# Nanobody substitutions against a DUF1971 protein from Sphingopyxis

The target, a DUF1971 domain-containing protein: MLIADRGPPLPTGAAAYRQIGPFAAAEIPAGLLREHRLKPGAWGLLHVVTGAIRFRWDDASGGARRIAAGDTMLIPPGVPHHLEPEGPVTITIEFRALTASA

The starting binder, a nanobody (VHH): QVQLQESGGGLVQPGGSLRLSCAASGFDFDYPFQSWVRQAPGEGREWVSDILRSNGKTFYADSVKGRFTIARDNVKNTLYLLMDSLKSDDTAVYYCARAKSFDSLPDDEDDHWGQGTQVTVSS

Here is the predicted structure of the unmutated complex.
């Protein structure tokens, strides 16, 4: 299930240009576990393959969501966030952009 | 600032093997991945392989999975791409890269790139 807590929405025609993972909980890069944000024009799709992970928004509105196997979190450009592992999990992250380098 | 220099490219027959090297000098910190990217004639760049700096976990594009191996030597500050079972579709200029963010595009002009090394697979 795609979870879209923040906009802007993924644009029609945005193409995947990079995928990272799979990461087990202990393998998740530290930069994803602290507040960060995507470049202008880049969207992320965080896929939970097994287990669950807590996703936290670090913007003014805040909030957190437990995302579980089969869920995908949409991460729009420029919105601060980070991941909080709370147990066994495997994730992948796909990045998409409009007119990527073409 | 970091400088990257690739070597080890060349002409090889289908089924052959090559080892590419990427020597880094200068500051090389704050990059989550060390990577290989390639550009075939008339095409855009594509990510080939990554190795995660923190723990050495490796990732591969589906087109090279099982045939290519990324490796690093942190003492020599050198990144390798071991290429086996080469096909004509692998013909490309191969670039090593250091990107400052996980979401970098494969041709992002703000990231660090080597000059490239040509790999040609032909009869």
């Amino acid at each position: 299930m795609l979870i879209a807590d923040r906009g802007p929405p993924l644009p029609t025609g945005a193409a995947a240009y990079r995928q990272i993972g799979p990461f087990a909980a202990a393998e998740i890069p530290a930069g994803l576990l602290r507040e960060h944000r995507l470049k202008p024009g880049a969207w992320g799709l965080l896929h939970v393959v097994t287990g669950a992970i807590r996703f936290r928004w670090d913007d003014a509105s805040g909030g957190a969501r437990r995302i579980a196997a089969g869920d995908t979190m949409l991460i729009p450009p420029g919105v601060p966030h980070h991941l909080e592992p709370e147990g066994p999990v495997t994730i992948t992250i796909e990045f998409r952009a409009l007119t990527a380098s073409a | 600032q970091v400088q990257l220099q690739e070597s080890g490219g060349g002409l090889v027959q289908p089924g052959g093997s090559l080892r590419l090297s990427c020597a880094a000098s200068g500051f090389d910190f704050d990059y989550p991945f060390q990577s290989w990217v390639r550009q075939a004639p008339g095409e855009g760049r594509e990510w080939v392989s990554d190795i995660l700096r923190s723990n050495g976990k490796t990732f591969y594009a589906d087109s090279v999975k099982g045939r290519f191996t990324i490796a690093r030597d942190n003492v020599k500050n050198t990144l390798y791409l071991l290429m086996d079972s080469l096909k004509s579709d692998d013909t490309a200029v191969y670039y090593c890269a250091r990107a400052k963010s996980f979401d970098s595009l494969p041709d992002d002009e703000d990231d660090h790139w080597g000059q490239g090394t040509q790999v040609t697979v032909s009869s």

The site combined target strand residues, including Tyr17, Arg18, Ile20 and Phe95, with neighboring loops and helices. The binder's CDR2 formed salt bridges with target Arg18 and Glu27, while its CDR3 met the strands and target Lys39. Numbering is sequential along each chain and follows no antibody scheme.

All structures and outcomes here were computed, not measured. Each round altered the best design so far, called the parent.

## CDR3 along the target's strands

In round 1, the L105R variant was predicted to bind more tightly than the start, and became the parent. Binder Leu105 had rested against target Tyr17, and arginine did the same. Arginine can pair favorably with an aromatic ring while tolerating water, which may have helped, though the unchanged contact left the reason open.

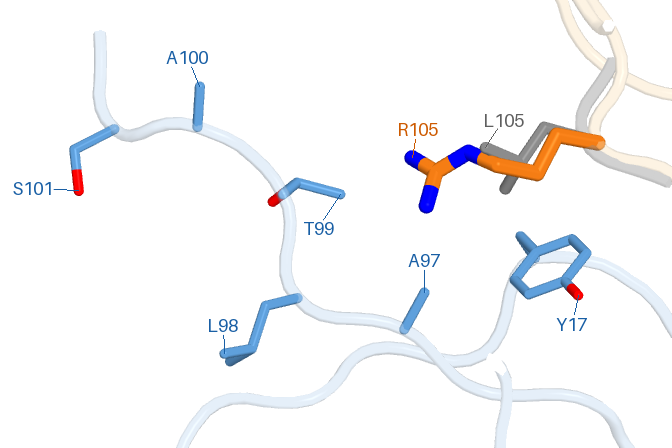
L105R near target Tyr17, Ala97 and Leu98, with the old side chain gray, the new one orange and target residues blue. Dashes in these pictures mark polar contacts in a single prediction; a bond that most other predictions lack is treated as absent in the text.

With P106F in round 2, the binder was expected to hold the target much as before, so the parent stayed. Binder Pro106 had grazed target Tyr17, whereas phenylalanine lay against target Arg18. Binder Arg105 and Asp108 added packing with target Ala97 and Lys39, respectively, to no evident benefit.

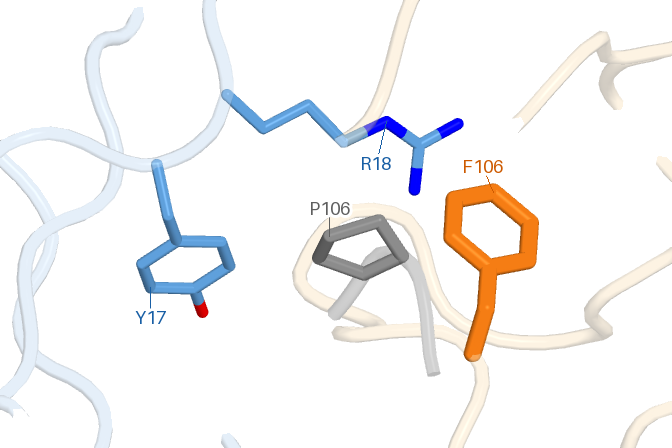
P106F beside target Tyr17 and Arg18.

S104R, in round 3, made for a far looser binder in the prediction and was dropped. Binder Ser104 had sat at the fringe of target Tyr17, Arg18 and Lys39, and the variant could not be placed reliably. A long, positive side chain may have been crowded there, or repelled by the basic neighbors.

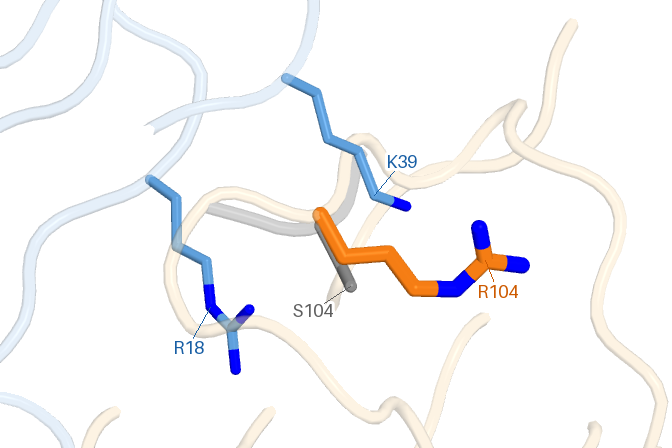
S104R near target Arg18 and Lys39.

In round 4, F102E alone lowered the predicted affinity. Binder Phe102 had nestled among target Ile20, Pro29, Gly31, Leu32 and Phe95. Glutamate lost the Gly31 contact but kept the others, along with the backbone hydrogen bond to target Arg18. The likely cost was a charge in nonpolar surroundings, and the parent stood.

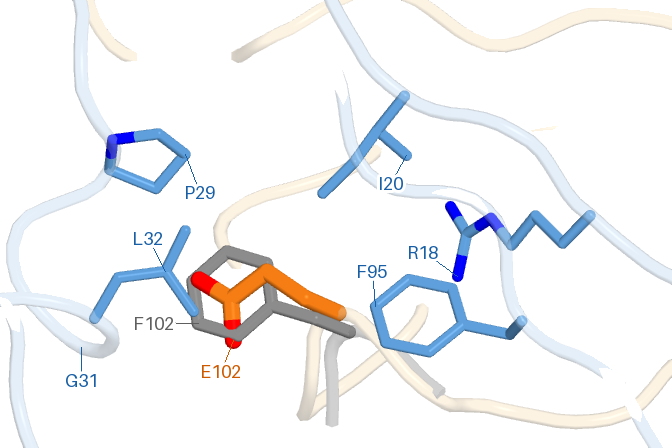
F102E among target Arg18, Ile20, Pro29, Gly31, Leu32 and Phe95.

## The margins of CDR2 and CDR1

With S54D in round 5, modelled binding was about the same, and the substitution was not kept. Binder Ser54, in CDR2, had no lasting target contact, and aspartate only brushed target Ala30, probably leaving its charge in water.

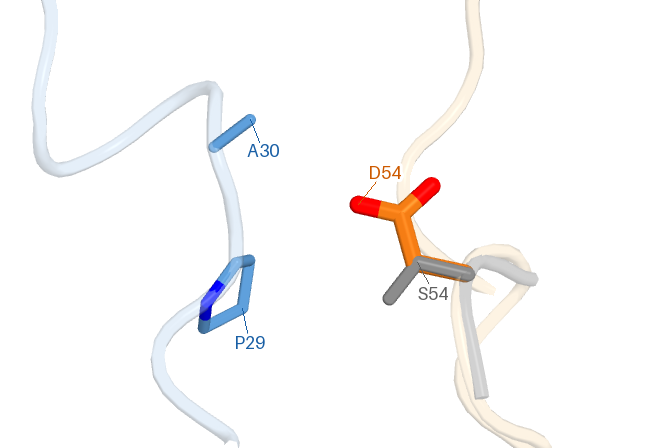
S54D near target Pro29 and Ala30.

Q34E, in round 6, left predicted binding neither tighter nor looser, and the parent was retained. Neither glutamine nor the similarly shaped glutamate engaged the target steadily from this CDR1 position.

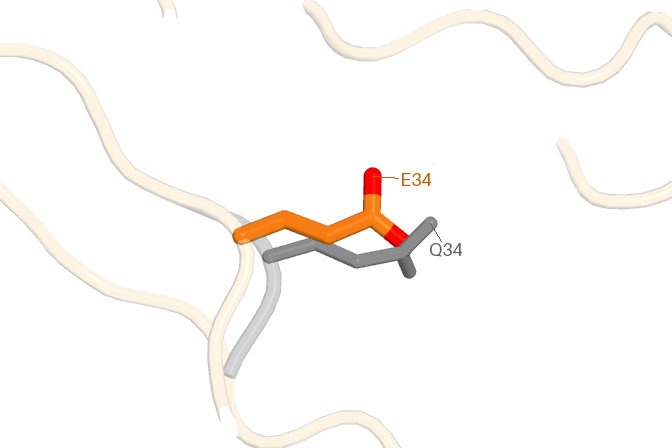
Q34E, with no target residue close enough to draw.

## CDR3 around target Arg18 and Lys39

The S104F/D108Q variant of round 7 was predicted to bind less tightly and was set aside. Binder Phe104 leaned on target Arg18, but neutral Gln108 gave up the salt bridge to target Lys39, and binder Phe102 lost touch with target Phe95. A new bridge from binder Asp111 to that lysine apparently did not compensate. Neither substitution could be blamed individually.

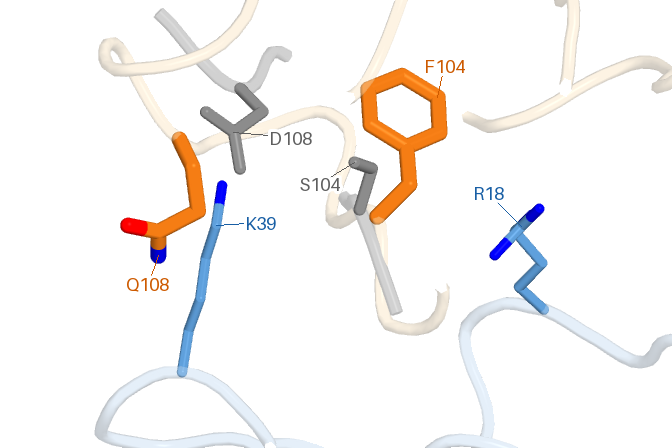
S104F/D108Q beside target Arg18 and Lys39.

With P106L/D108R in round 8, the binder was expected to bind less avidly, so the parent remained. Neither new residue held a steady target contact, and reversing the charge at 108 removed the bridge to target Lys39. Binder Phe33, Trp47 and Leu52 also lost packing contacts, although Leu52 gained one with target Phe23, suggesting a wider shift.

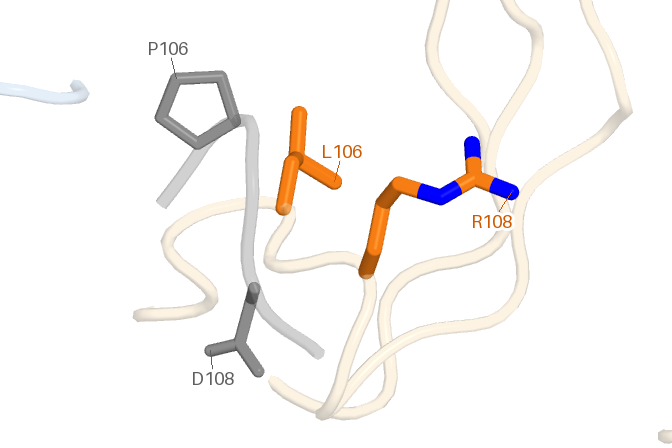
P106L/D108R, with the old binder laid onto the new pose and no target residue close enough to draw.

A99I, in round 9, gave a tighter binder by computation and was carried forward. Like alanine, isoleucine at this CDR3 position only skimmed target Arg18, while binder Phe33 eased away from target Arg18 and Ile20. These contacts did not explain the gain. The larger, branched side chain may have braced the loop.

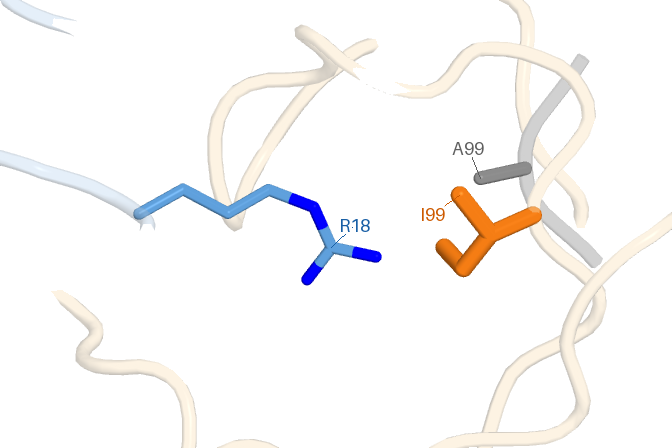
A99I near target Arg18.

In round 10, the R105L/D108Y variant was predicted to bind far less tightly and was discarded. Binder Leu105 still met target Tyr17, while Tyr108 replaced the salt bridge to target Lys39 with packing. Undoing round 1 and removing the charge pair could both have contributed, despite new hydrogen bonds from binder Ser101 to target Arg18 and Lys39.

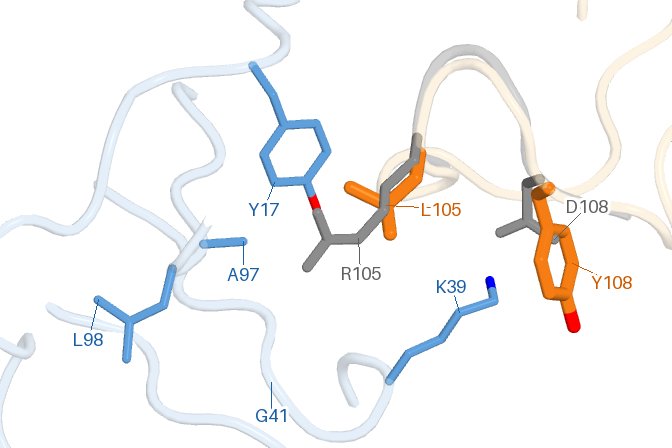
R105L/D108Y near target Tyr17, Lys39, Gly41 and Ala97.

## CDR1, CDR2 and CDR3 across the site

With F33H in round 11, computed binding weakened, so phenylalanine stayed. In this parent, Phe33 of CDR1 lightly touched target Arg18 and Ile20, whereas histidine reached only Arg18. Binder Phe102 also lost contact with target Gly31. The more polar ring may have supported nearby packing less well.

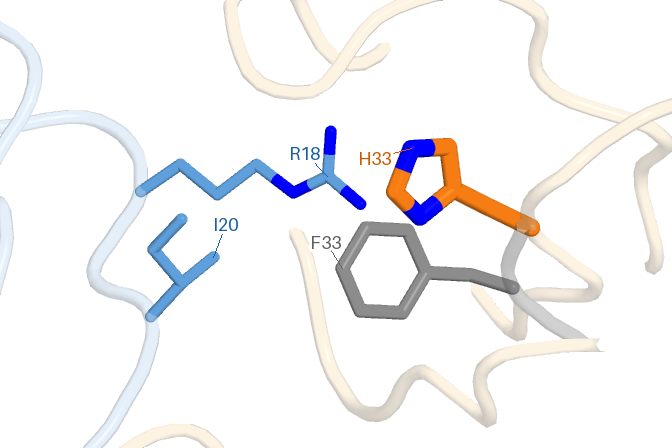
F33H beside target Arg18 and Ile20.

K57A/D103W, in round 12, made the nanobody a far looser binder in the prediction and was rejected. Binder Lys57 had formed a salt bridge with target Glu27. Binder Asp103 had fitted against target Leu38, Lys39 and Phe95, hydrogen bonding to the Lys39 backbone. No dependable complex emerged, possibly because of the lost bridge, the bulky tryptophan or both.

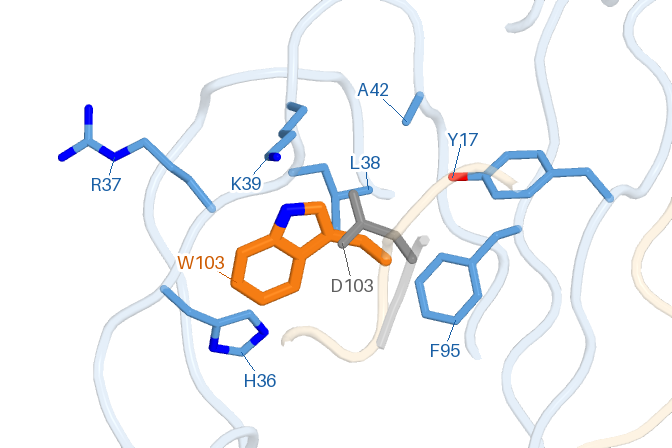
D103W among target Tyr17, Leu38, Lys39 and Phe95.

The L52H/S104E variant of round 13 was predicted to bind far more weakly, leaving the parent in place. Binder Leu52, in CDR2, had made a nonpolar contact with target Pro29, and the variant's placement was uncertain. Histidine may have suited that surface poorly, or glutamate may have been too large for position 104.

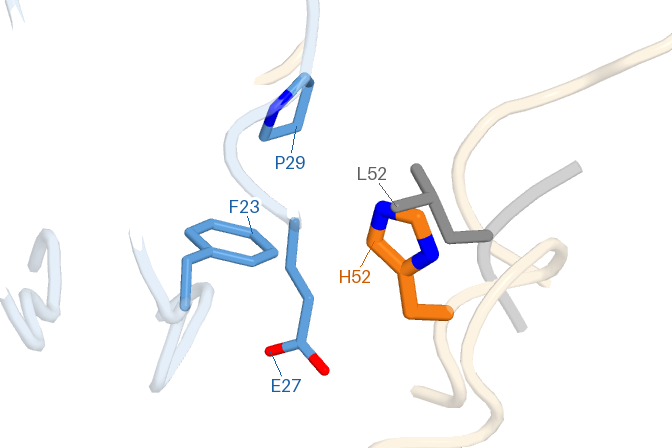
L52H near target Phe23, Glu27 and Pro29.

With K57D in round 14, the binder was expected to bind less avidly, and lysine was retained. Binder Asp57 put a negative charge close to target Glu27, where the salt bridge had been. Turning attraction into repulsion plausibly accounted for the loss.

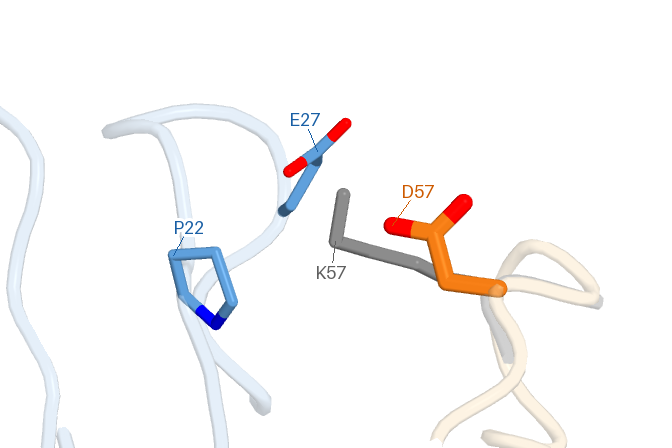
K57D beside target Pro22 and Glu27.

## Around target Pro29 and Phe95

F102S, in round 15, tightened predicted binding and supplied the new parent. Binder Ser102 kept the backbone hydrogen bond to target Arg18 but packed only against target Phe95. Meanwhile, binder Phe33, Lys57 and Phe59 gained contacts with target Pro29, Phe23 and Ile20, respectively. Small, neutral serine may have let other residues settle closer without the charge penalty of glutamate.

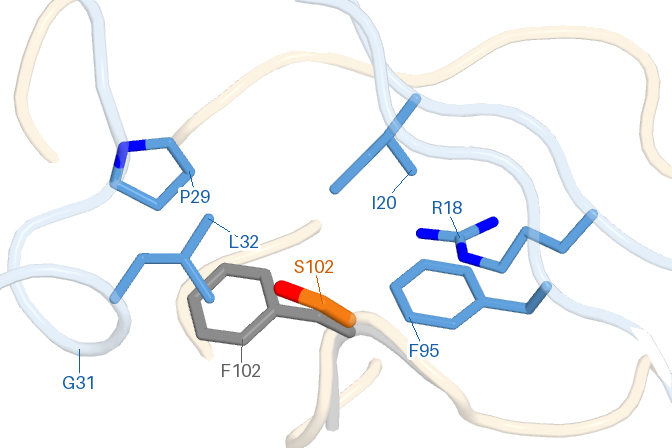
F102S among target Arg18, Ile20, Pro29, Leu32 and Phe95.

In round 16, the L52N/D108E variant was computed to bind far less tightly and was not adopted. Binder Leu52 had covered target Phe23 and Pro29, and binder Asp108 had paired with target Lys39. Asparagine added polarity and glutamate lengthened the acid, but without a trustworthy structure or separate substitutions, the cause stayed unresolved.

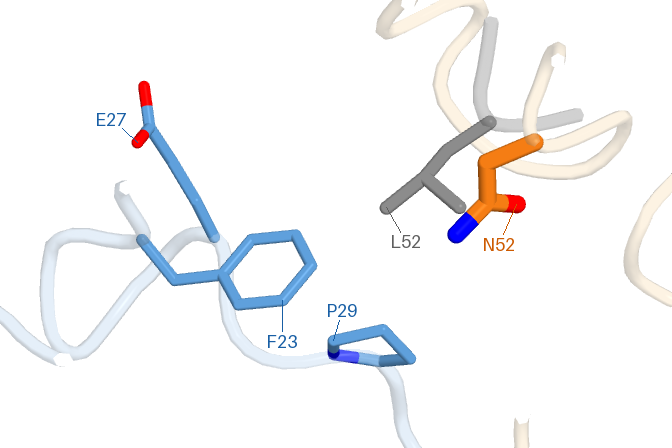
L52N near target Phe23, Glu27 and Pro29.

With P32I/S102F in round 17, the binder was predicted to bind more avidly, and both substitutions were kept. Binder Phe102 regained its nonpolar contacts around target Ile20, Pro29 and Leu32. Ile32, in CDR1, had no steady target contact, like the proline before it. Yet this design differed from the lower-ranked round 9 variant only by P32I, suggesting an indirect benefit, perhaps through loop shape.

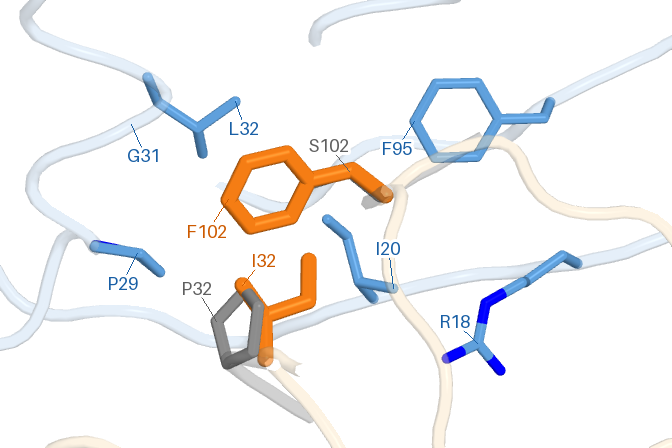
P32I/S102F with target Arg18, Ile20, Pro29, Leu32 and Phe95.

D103M, in round 18, made modelled binding far looser and was dropped. Binder Met103 kept its backbone hydrogen bond to target Tyr17 and its packing with target Leu38, Lys39 and Phe95. It lost aspartate's hydrogen bond to the Lys39 backbone, which suggested that packing could not replace this polar link.

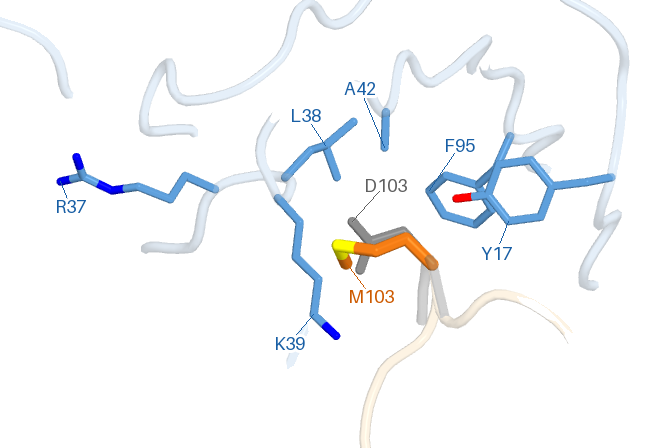
D103M among target Tyr17, Leu38, Lys39 and Phe95.

## The whole interface

The round 17 design was the best overall. It carried P32I/A99I/L105R and was predicted to bind far better than the start, with a confidently modelled interface.

Its sequence: QVQLQESGGGLVQPGGSLRLSCAASGFDFDYIFQSWVRQAPGEGREWVSDILRSNGKTFYADSVKGRFTIARDNVKNTLYLLMDSLKSDDTAVYYCARIKSFDSRPDDEDDHWGQGTQVTVSS

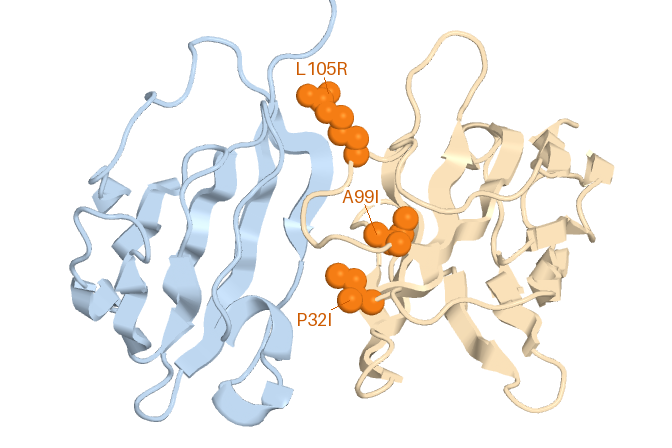
The final complex, with the target pale blue, the binder pale orange and side chains that differ from the start as orange spheres.

The predictions favored polar anchors around a nonpolar patch. Single substitutions supported binder Asp103, bonded to the backbone of target Lys39, and positive Lys57, opposite target Glu27. Binder Asp108 near target Lys39 and nonpolar Leu52 on target Pro29 also appeared preferable, though they were changed only in pairs. Binder Trp47, Asp50 and Phe59 contacted the target but were never varied.

Elsewhere in the binder, the predictions favored arginine at 105, phenylalanine at 33, and isoleucine at 32 and 99, although the isoleucines made little or no target contact. Position 102 accepted uncharged phenylalanine or serine, and position 104 did best with its small serine. The changes to avoid were an acid at 57 or 102, a large side chain at 104, and a hydrophobic replacement for Asp103.